# Notebook: a nanobody against a Dethiobacter nucleotidyltransferase-domain protein

The target was the polymerase beta nucleotidyltransferase domain-containing protein from Dethiobacter.

Target sequence: MERMDHQANIMEIMAEAVRFGCRKEQLAEEQFLKKLLTGDVNAHSRLRYALAKGISRYLGSMDDNLESVYVYGSTMNDNAGFSSDIDLIVKVKSKNGKTRRAFEILDSFLRISYKILLADDELPIKCMLDVQLVDQRDIEQKINYGSVISSHNIVPVKVWSRETATVPA

Starting nanobody, numbered sequentially along the chain: EVQLQASGGGLVQAGGSLRLSCAASRSDPVYIYFGWYRQAPGKQRELVASINLVDKTKYPDSVKGRFAISRDNAENTVYLQMNSLKPEDTAVYYCNTKTSGLREFWGQGTQVTVSS

Computed backbone of the complex, before any changes:
Amino acid sequence: MERMDHQANIMEIMAEAVRFGCRKEQLAEEQFLKKLLTGDVNAHSRLRYALAKGISRYLGSMDDNLESVYVYGSTMNDNAGFSSDIDLIVKVKSKNGKTRRAFEILDSFLRISYKILLADDELPIKCMLDVQLVDQRDIEQKINYGSVISSHNIVPVKVWSRETATVPA
Amino acid sequence: EVQLQASGGGLVQAGGSLRLSCAASRSDPVYIYFGWYRQAPGKQRELVASINLVDKTKYPDSVKGRFAISRDNAENTVYLQMNSLKPEDTAVYYCNTKTSGLREFWGQGTQVTVSS
Repeated sequence: MERMDHQANIMEIMAEAVRFGCRKEQLAEEQFLKKLLTGDVNAHSRLRYALAKGISRYLGSMDDNLESVYVYGSTMNDNAGFSSDIDLIVKVKSKNGKTRRAFEILDSFLRISYKILLADDELPIKCMLDVQLVDQRDIEQKINYGSVISSHNIVPVKVWSRETATVPA
Repeated sequence: EVQLQASGGGLVQAGGSLRLSCAASRSDPVYIYFGWYRQAPGKQRELVASINLVDKTKYPDSVKGRFAISRDNAENTVYLQMNSLKPEDTAVYYCNTKTSGLREFWGQGTQVTVSS
């Protein structure tokens, strides 16, 4: 996998996440960026939601093992800060090391892009993505994070699905 | 495309001062970062000052208290005031910016030479 290809695509995903936040908050780009730089929880939550969607679409286009992605935690509760991770439940055909490693690689480029966006290379971020893989068995038997997908307390939100990515004409 | 024009370098005696300027060619981008870097022959490029969109600044210990970065948003220009210059400050100084599109742009550099 070419790291230079990931870097450019992740930077574009980050830039689009800023534009998404601007639309959702009805702010000019400079004002939204200032909110990020001052720790505004709504701005950071909007950014993280958009990143989850962009990362999922990007990886879903490259890894046929991905079936759907859900977001929960501080991103969905409008409570994300500078160092908050993005909590993901990822439905896969098979829980394997390749998909987990793919998310780890994308996370490293996300951290680089995020530090660029905040103009702070010293941000103490070890990871931006907290990935929990589930398969169909987990969901059917309501075990592991398969039980969390339908939780009324956590209320995960689906942000990407392979079914919606392809529709016959 | 953003172009950066750096100026203000030259020859100065130890203890002297110089002010570097770096003007961005476009007014429409949101500039989230301006930085000044320097590179002496045989050494790696190093950050000497940076300023972000909310005016947070950073300096390495080697220049802290002697160098000051500032910017003029109306002219999209960043400045580096260098005081109490030492021969060790001799280098080519480069300005750099990052826009909200996460694109990075560099100036050509300006030579600063500090004589003893």

Every structure and every binding label in this document comes from computation, not from experiment.

## CDR2 beside the acidic loop

The first mutant carried Lys56Asp in the binder's CDR2. Predicted affinity for the target after this mutation was essentially unchanged, and the starting design stayed the best design so far. Lys56 had made only slight contact with the target's Asp120, and Asp56 made no steady contact at all. With so little interaction to lose, reversing the charge probably cost little in this context.

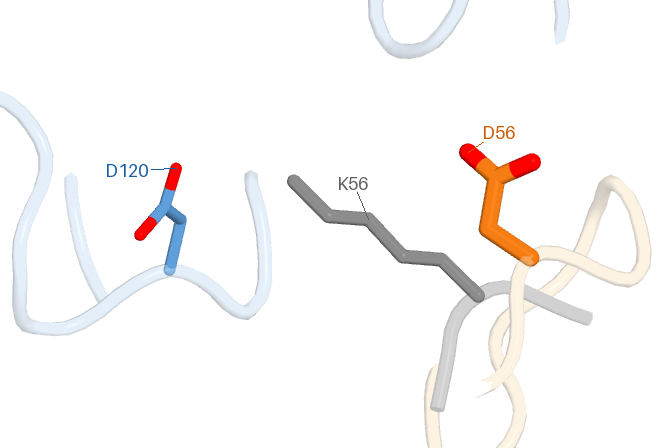
Close-up of Lys56Asp near the target's Asp120, with the old side chain in gray, the new one in orange and the target in blue. These views use one predicted model apiece and draw its polar contacts as dashes; a bond that most other predictions lack is treated as absent in the text.

## CDR1 and CDR3 against the helices

The next mutant combined Ile32Leu in CDR1 with Ser100Arg in CDR3. It was annotated as strongly affinity-lowering by prediction, so it was set aside. In the best design so far, Ile32 packed against the target's Leu117, while Ser100 hydrogen-bonded to the target's Glu29 and lay against it. The model gave no trustworthy placement for either new side chain. The large loss therefore belongs to the pair, and the contacts do not say which mutation caused it.

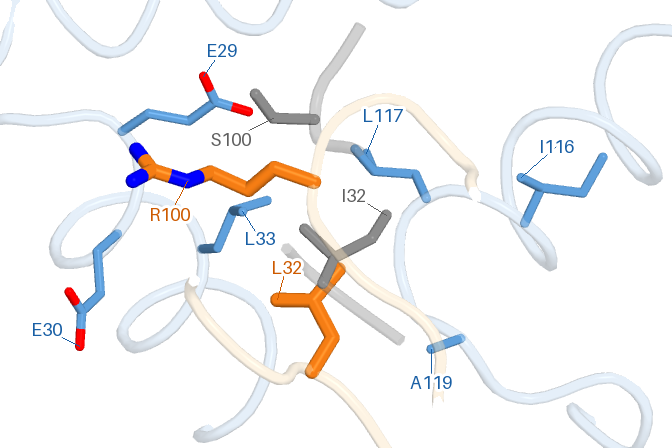
Close-up of Ile32Leu + Ser100Arg, with the target's Glu29, Glu30, Leu33, Ile116, Leu117 and Ala119.

Lys98Ile + Leu102Phe changed two CDR3 positions together. With both made, binding to the target was predicted to be better, and this mutant became the best design so far. Lys98 had only grazed the target's Ile116, whereas Ile98 packed against it. Leu102 had touched the target's Met11, Met14, Ile116 and Leu117; Phe102 kept all four and added Ala15 and Ser113. Elsewhere, the binder's Tyr33 lost its contact with Ala119 and Lys58 lost its salt bridge with Asp120. Greater nonpolar contact may have outweighed those losses, but the two mutations were not separated.

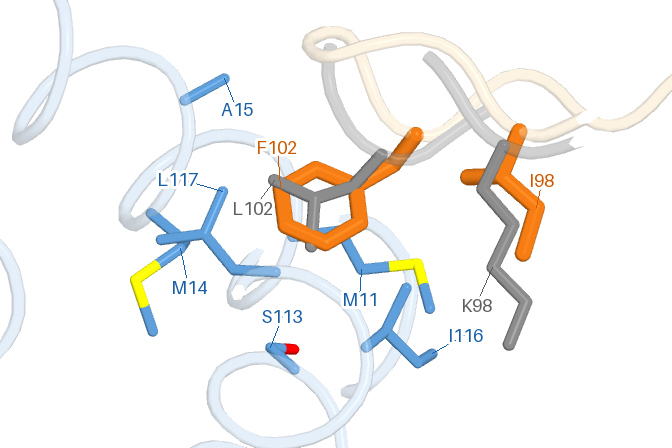
Close-up of Lys98Ile + Leu102Phe, with the target's Met11, Met14, Ala15, Ser113, Ile116 and Leu117.

Phe102Tyr then tested the same CDR3 position alone. Its effect on target engagement was predicted to be a large reduction relative to the best design so far, which was kept. Tyr102 gained a hydrogen bond to the target's Glu29 and contacts with Val18 and Leu33, but gave up Met11, Met14, Ser113 and Ile116. The binder's Tyr33 and Lys58 regained contacts with Ala119 and Asp120, while Val30 lost Glu29. The likely reason is that a polar hydroxyl suited this greasy site poorly, and the new hydrogen bond did not make up for it.

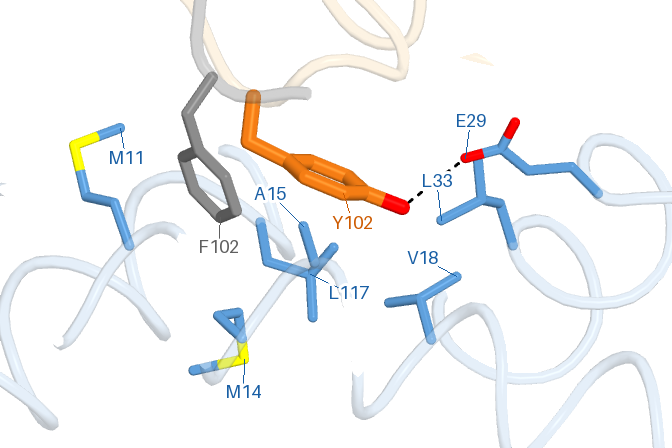
Close-up of Phe102Tyr, with the target's Met11, Met14, Ala15, Val18, Glu29, Leu33 and Leu117.

Ile32Val shortened a CDR1 side chain. The mutant was annotated as affinity-enhancing by prediction and was carried forward as the best design so far. Ile32 had packed against the target's Leu117; Val32 made only light contact with Leu33, Ile116, Leu117 and Ala119. The gains appeared elsewhere: the binder's Tyr33 packed against Ala119, and Lys56 packed against Asp120 and formed a salt bridge with Glu122. The smaller side chain may have allowed a better overall fit, though its own contacts do not show why.

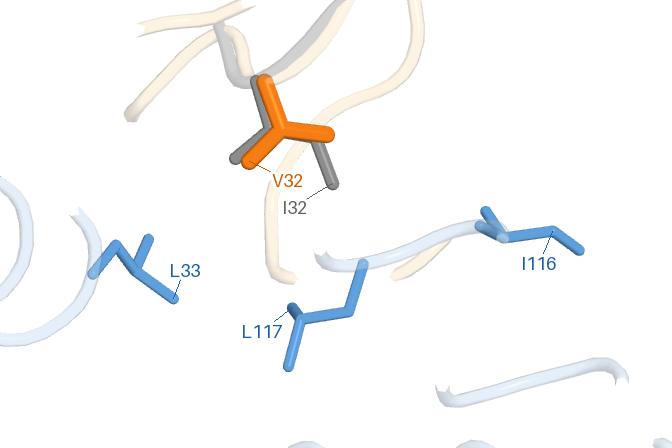
Close-up of Ile32Val, with the target's Leu33, Ile116 and Leu117.

## From the acidic loop to Glu29

Lys56Thr returned to CDR2, now in the improved background. Binding was predicted to be poorer, and the mutant was not kept. Lys56 had packed against the target's Asp120 and formed salt bridges with Asp120 and Glu122. Thr56 held no steady contact, and the binder's Asn52 also lost its contact with Ala119. Losing a positive charge beside two acidic residues is a plausible cause.

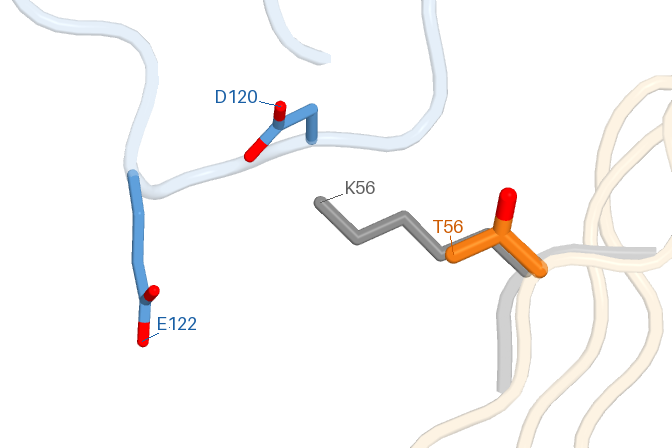
Close-up of Lys56Thr, with the target's Asp120 and Glu122.

Ser100Asp placed an acid in CDR3. Predicted affinity after the mutation was greatly reduced, leaving the best design so far in place. Ser100 had hydrogen-bonded to the target's Glu29, but Asp100 could not be placed reliably. Repulsion between two negative charges would fit the result.

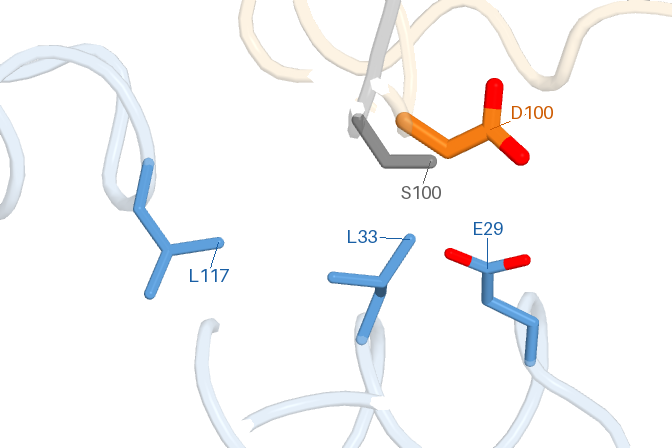
Close-up of Ser100Asp, with the target's Glu29, Leu33 and Leu117.

Val30Asn made a CDR1 side chain polar. Its predicted effect on target engagement was a large reduction, and the mutation was dropped. Val30 had packed against the target's Glu29, Glu30 and Leu33; Asn30 kept only Glu30 and Leu33. The binder's Lys56 also lost its packing on Asp120 and its salt bridge with Glu122. A polar amide was probably a poor replacement for a nonpolar side chain beside Leu33.

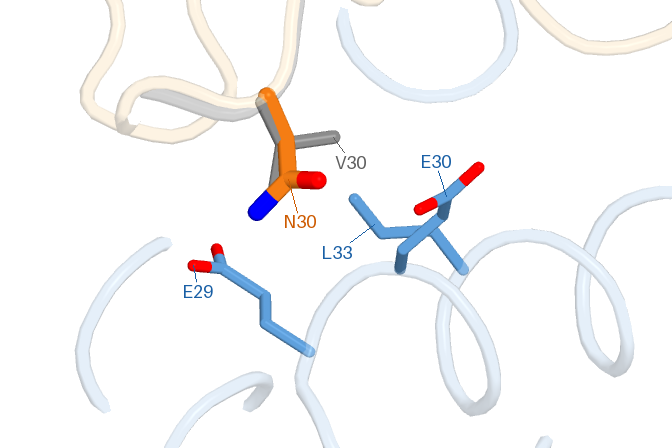
Close-up of Val30Asn, with the target's Glu29, Glu30 and Leu33.

Val30Thr + Leu53Phe altered CDR1 and CDR2 together. This mutant was annotated as strongly affinity-lowering by prediction and went no further. Val30 had the contacts just described, and Leu53 packed against the target's Glu30, Leu33, Lys34 and Leu37. Neither replacement had a dependable modelled position, so the contacts leave the cause open and the loss cannot be divided between them.

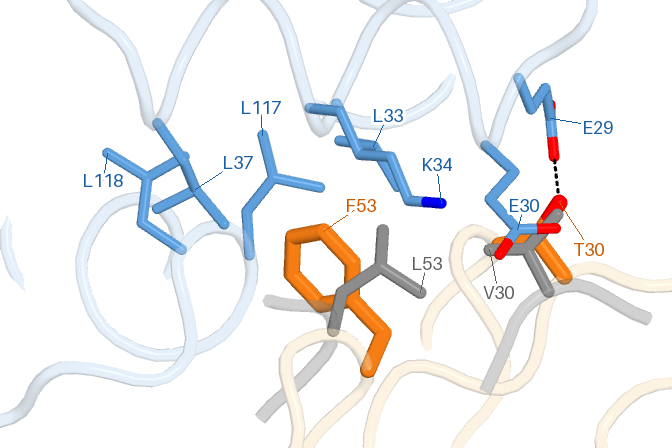
Close-up of Val30Thr + Leu53Phe, with the target's Glu29, Glu30, Leu33, Lys34, Leu37, Leu117 and Leu118.

## Ala119 and its surroundings

Tyr33Phe removed one hydroxyl from CDR1. Binding to the target was predicted to be comparable, and the best design so far was unchanged. Both Tyr33 and Phe33 packed against the target's Ala119. The aromatic ring probably supplied what mattered here, with the hydroxyl adding little.

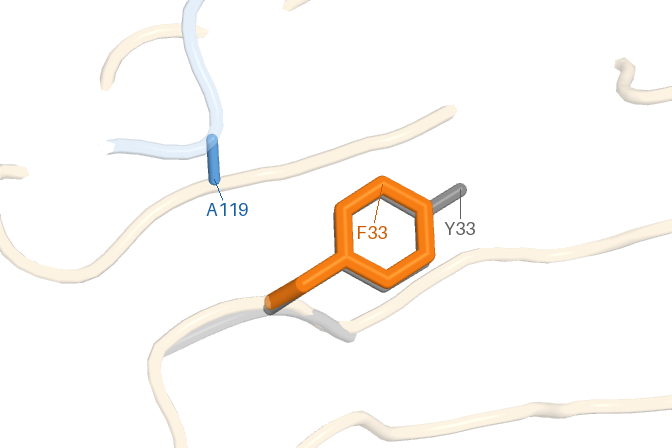
Close-up of Tyr33Phe beside the target's Ala119.

Lys56Glu + Phe102Trp joined a CDR2 charge reversal to a larger CDR3 aromatic. Predicted affinity was greatly reduced, so the pair was rejected. Lys56 had bridged the target's Asp120 and Glu122, and Phe102 had packed among Met11, Met14, Ala15, Ser113, Ile116 and Leu117. Neither new side chain was placed with confidence. Glu56 would bring negative charge towards acidic residues, but the contribution of Trp102 remains unknown.

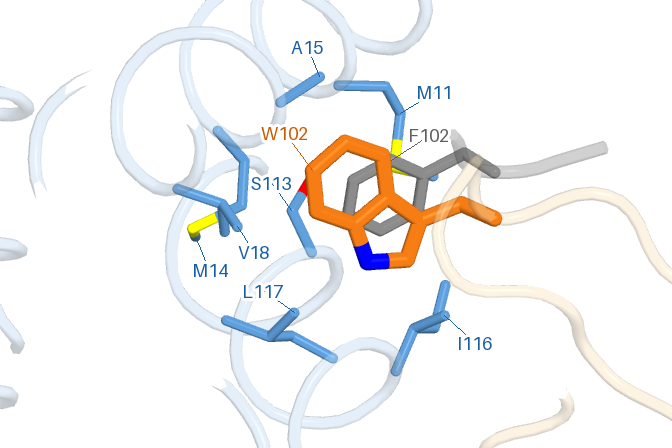
Close-up of Phe102Trp from this mutant, with the target's Met11, Met14, Ala15, Val18, Ser113, Ile116 and Leu117.

Asn52Ile + Ser100Ala changed CDR2 and CDR3. The mutant was annotated as strongly affinity-lowering by prediction and was not adopted. Asn52 had packed against the target's Ala119, and Ser100 had hydrogen-bonded to Glu29. Alanine's side chain cannot hydrogen-bond, which may have contributed, but neither replacement was modelled reliably and their effects cannot be separated.

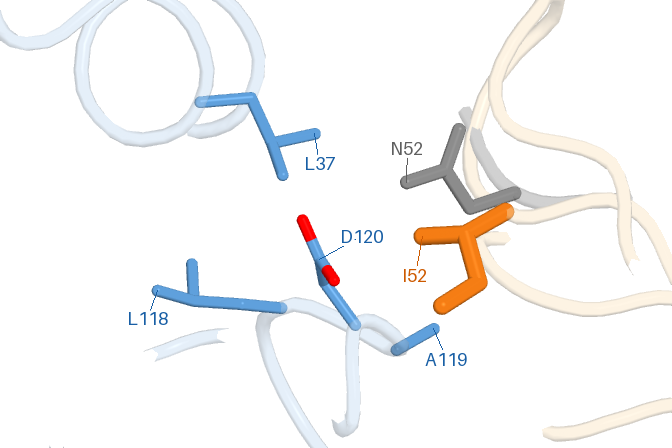
Close-up of Asn52Ile, with the variant laid onto the earlier design's pose, near the target's Leu37, Leu118, Ala119 and Asp120.

Pro29Ser changed a CDR1 residue. Its effect on target engagement was predicted to be comparable to the best design so far, which remained in place. Neither Pro29 nor Ser29 held steady contact with the target, which fits the small effect.

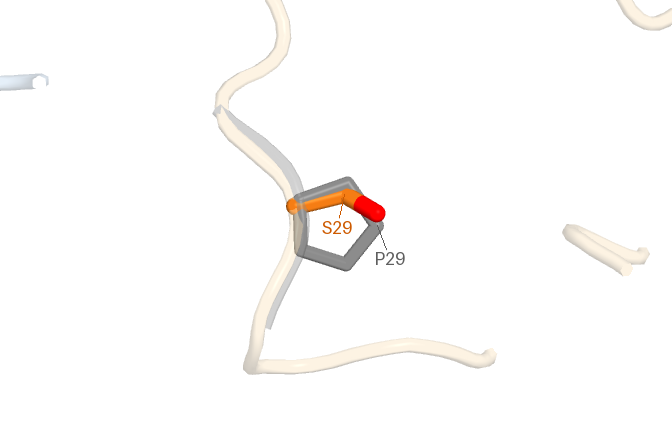
Close-up of Pro29Ser, with no target residue near enough to be drawn.

Tyr33Phe + Lys56Leu paired a CDR1 mutation with one in CDR2. Binding was predicted to be poorer, and the pair was discarded. Phe33 still packed against the target's Ala119, but Leu56 lost every steady contact that Lys56 had made with Asp120 and Glu122. The binder's Lys58 gained a salt bridge with Asp120, while Asn52 lost Ala119. Since Tyr33Phe alone had been neutral, the loss of charge at position 56 is the likelier cause.

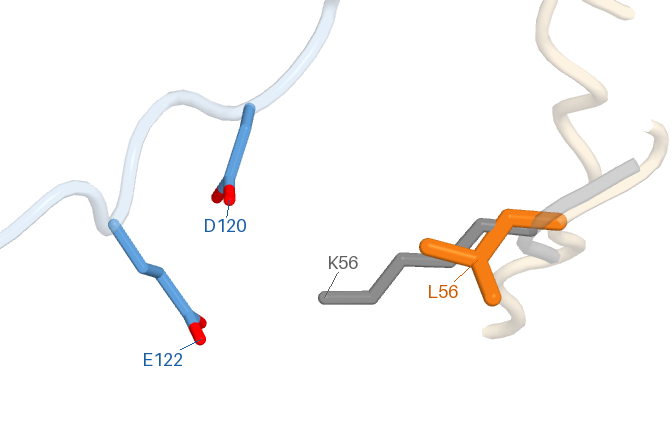
Close-up of Lys56Leu from this mutant, with the target's Asp120 and Glu122.

Asn52Phe + Leu53Val changed neighbouring CDR2 residues. Predicted affinity for the target was greatly reduced, and the best design so far stood. Asn52 had packed against the target's Ala119, and Leu53 against Glu30, Leu33, Lys34 and Leu37. Neither new side chain had a dependable position, so the contacts do not reveal which change did the harm.

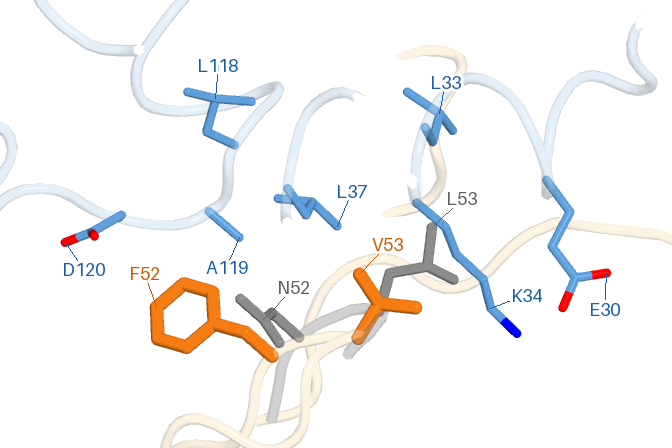
Close-up of Asn52Phe + Leu53Val, with the target's Glu30, Leu33, Lys34, Leu37, Leu118, Ala119 and Asp120.

## The final design

The overall best was the starting nanobody with Lys98Ile, Leu102Phe and Ile32Val, predicted to bind far better than the start.

Final nanobody: EVQLQASGGGLVQAGGSLRLSCAASRSDPVYVYFGWYRQAPGKQRELVASINLVDKTKYPDSVKGRFAISRDNAENTVYLQMNSLKPEDTAVYYCNTITSGFREFWGQGTQVTVSS

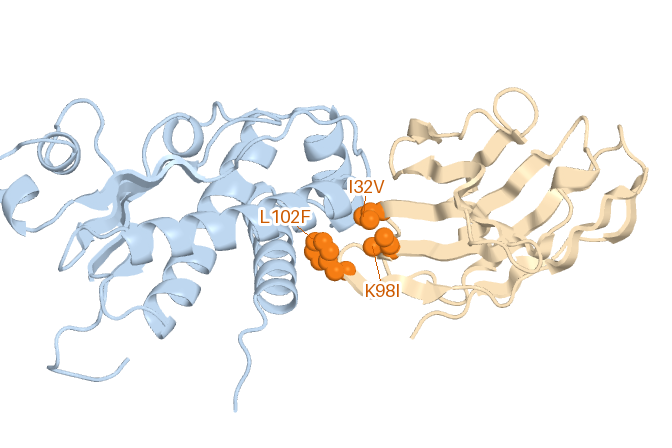
The whole final complex, with the target in pale blue, the binder in pale orange and the side chains that differ from the start as orange spheres.

## What this target wants from a binder

The predictions favor a nonpolar CDR3 centre. Phe102 suited the surface formed by the target's Met11, Met14, Ala15, Ser113, Ile116 and Leu117. Tyrosine there was clearly disfavored; tryptophan was tried only alongside Lys56Glu. Ile98 complemented Ile116, although its benefit was never separated from that of Phe102.

In CDR1, they favor valine at position 32 over isoleucine and a nonpolar valine at position 30, where asparagine fared much worse. An aromatic ring at position 33 suits Ala119, with or without its hydroxyl. Position 29 tolerated serine.

In CDR2, they favor Lys56 facing Asp120 and Glu122 once the improved CDR1 and CDR3 are present, though aspartate was tolerated in the starting design. Lys58 also bridges the acidic loop, but was not varied. Leu53 and Asn52 are best kept, with the caution that their replacements were tested only in pairs.

Near Glu29, a small, uncharged serine at position 100 is favored, and an acid is best avoided. The arginine and alanine results there are less certain, because each came with a second mutation.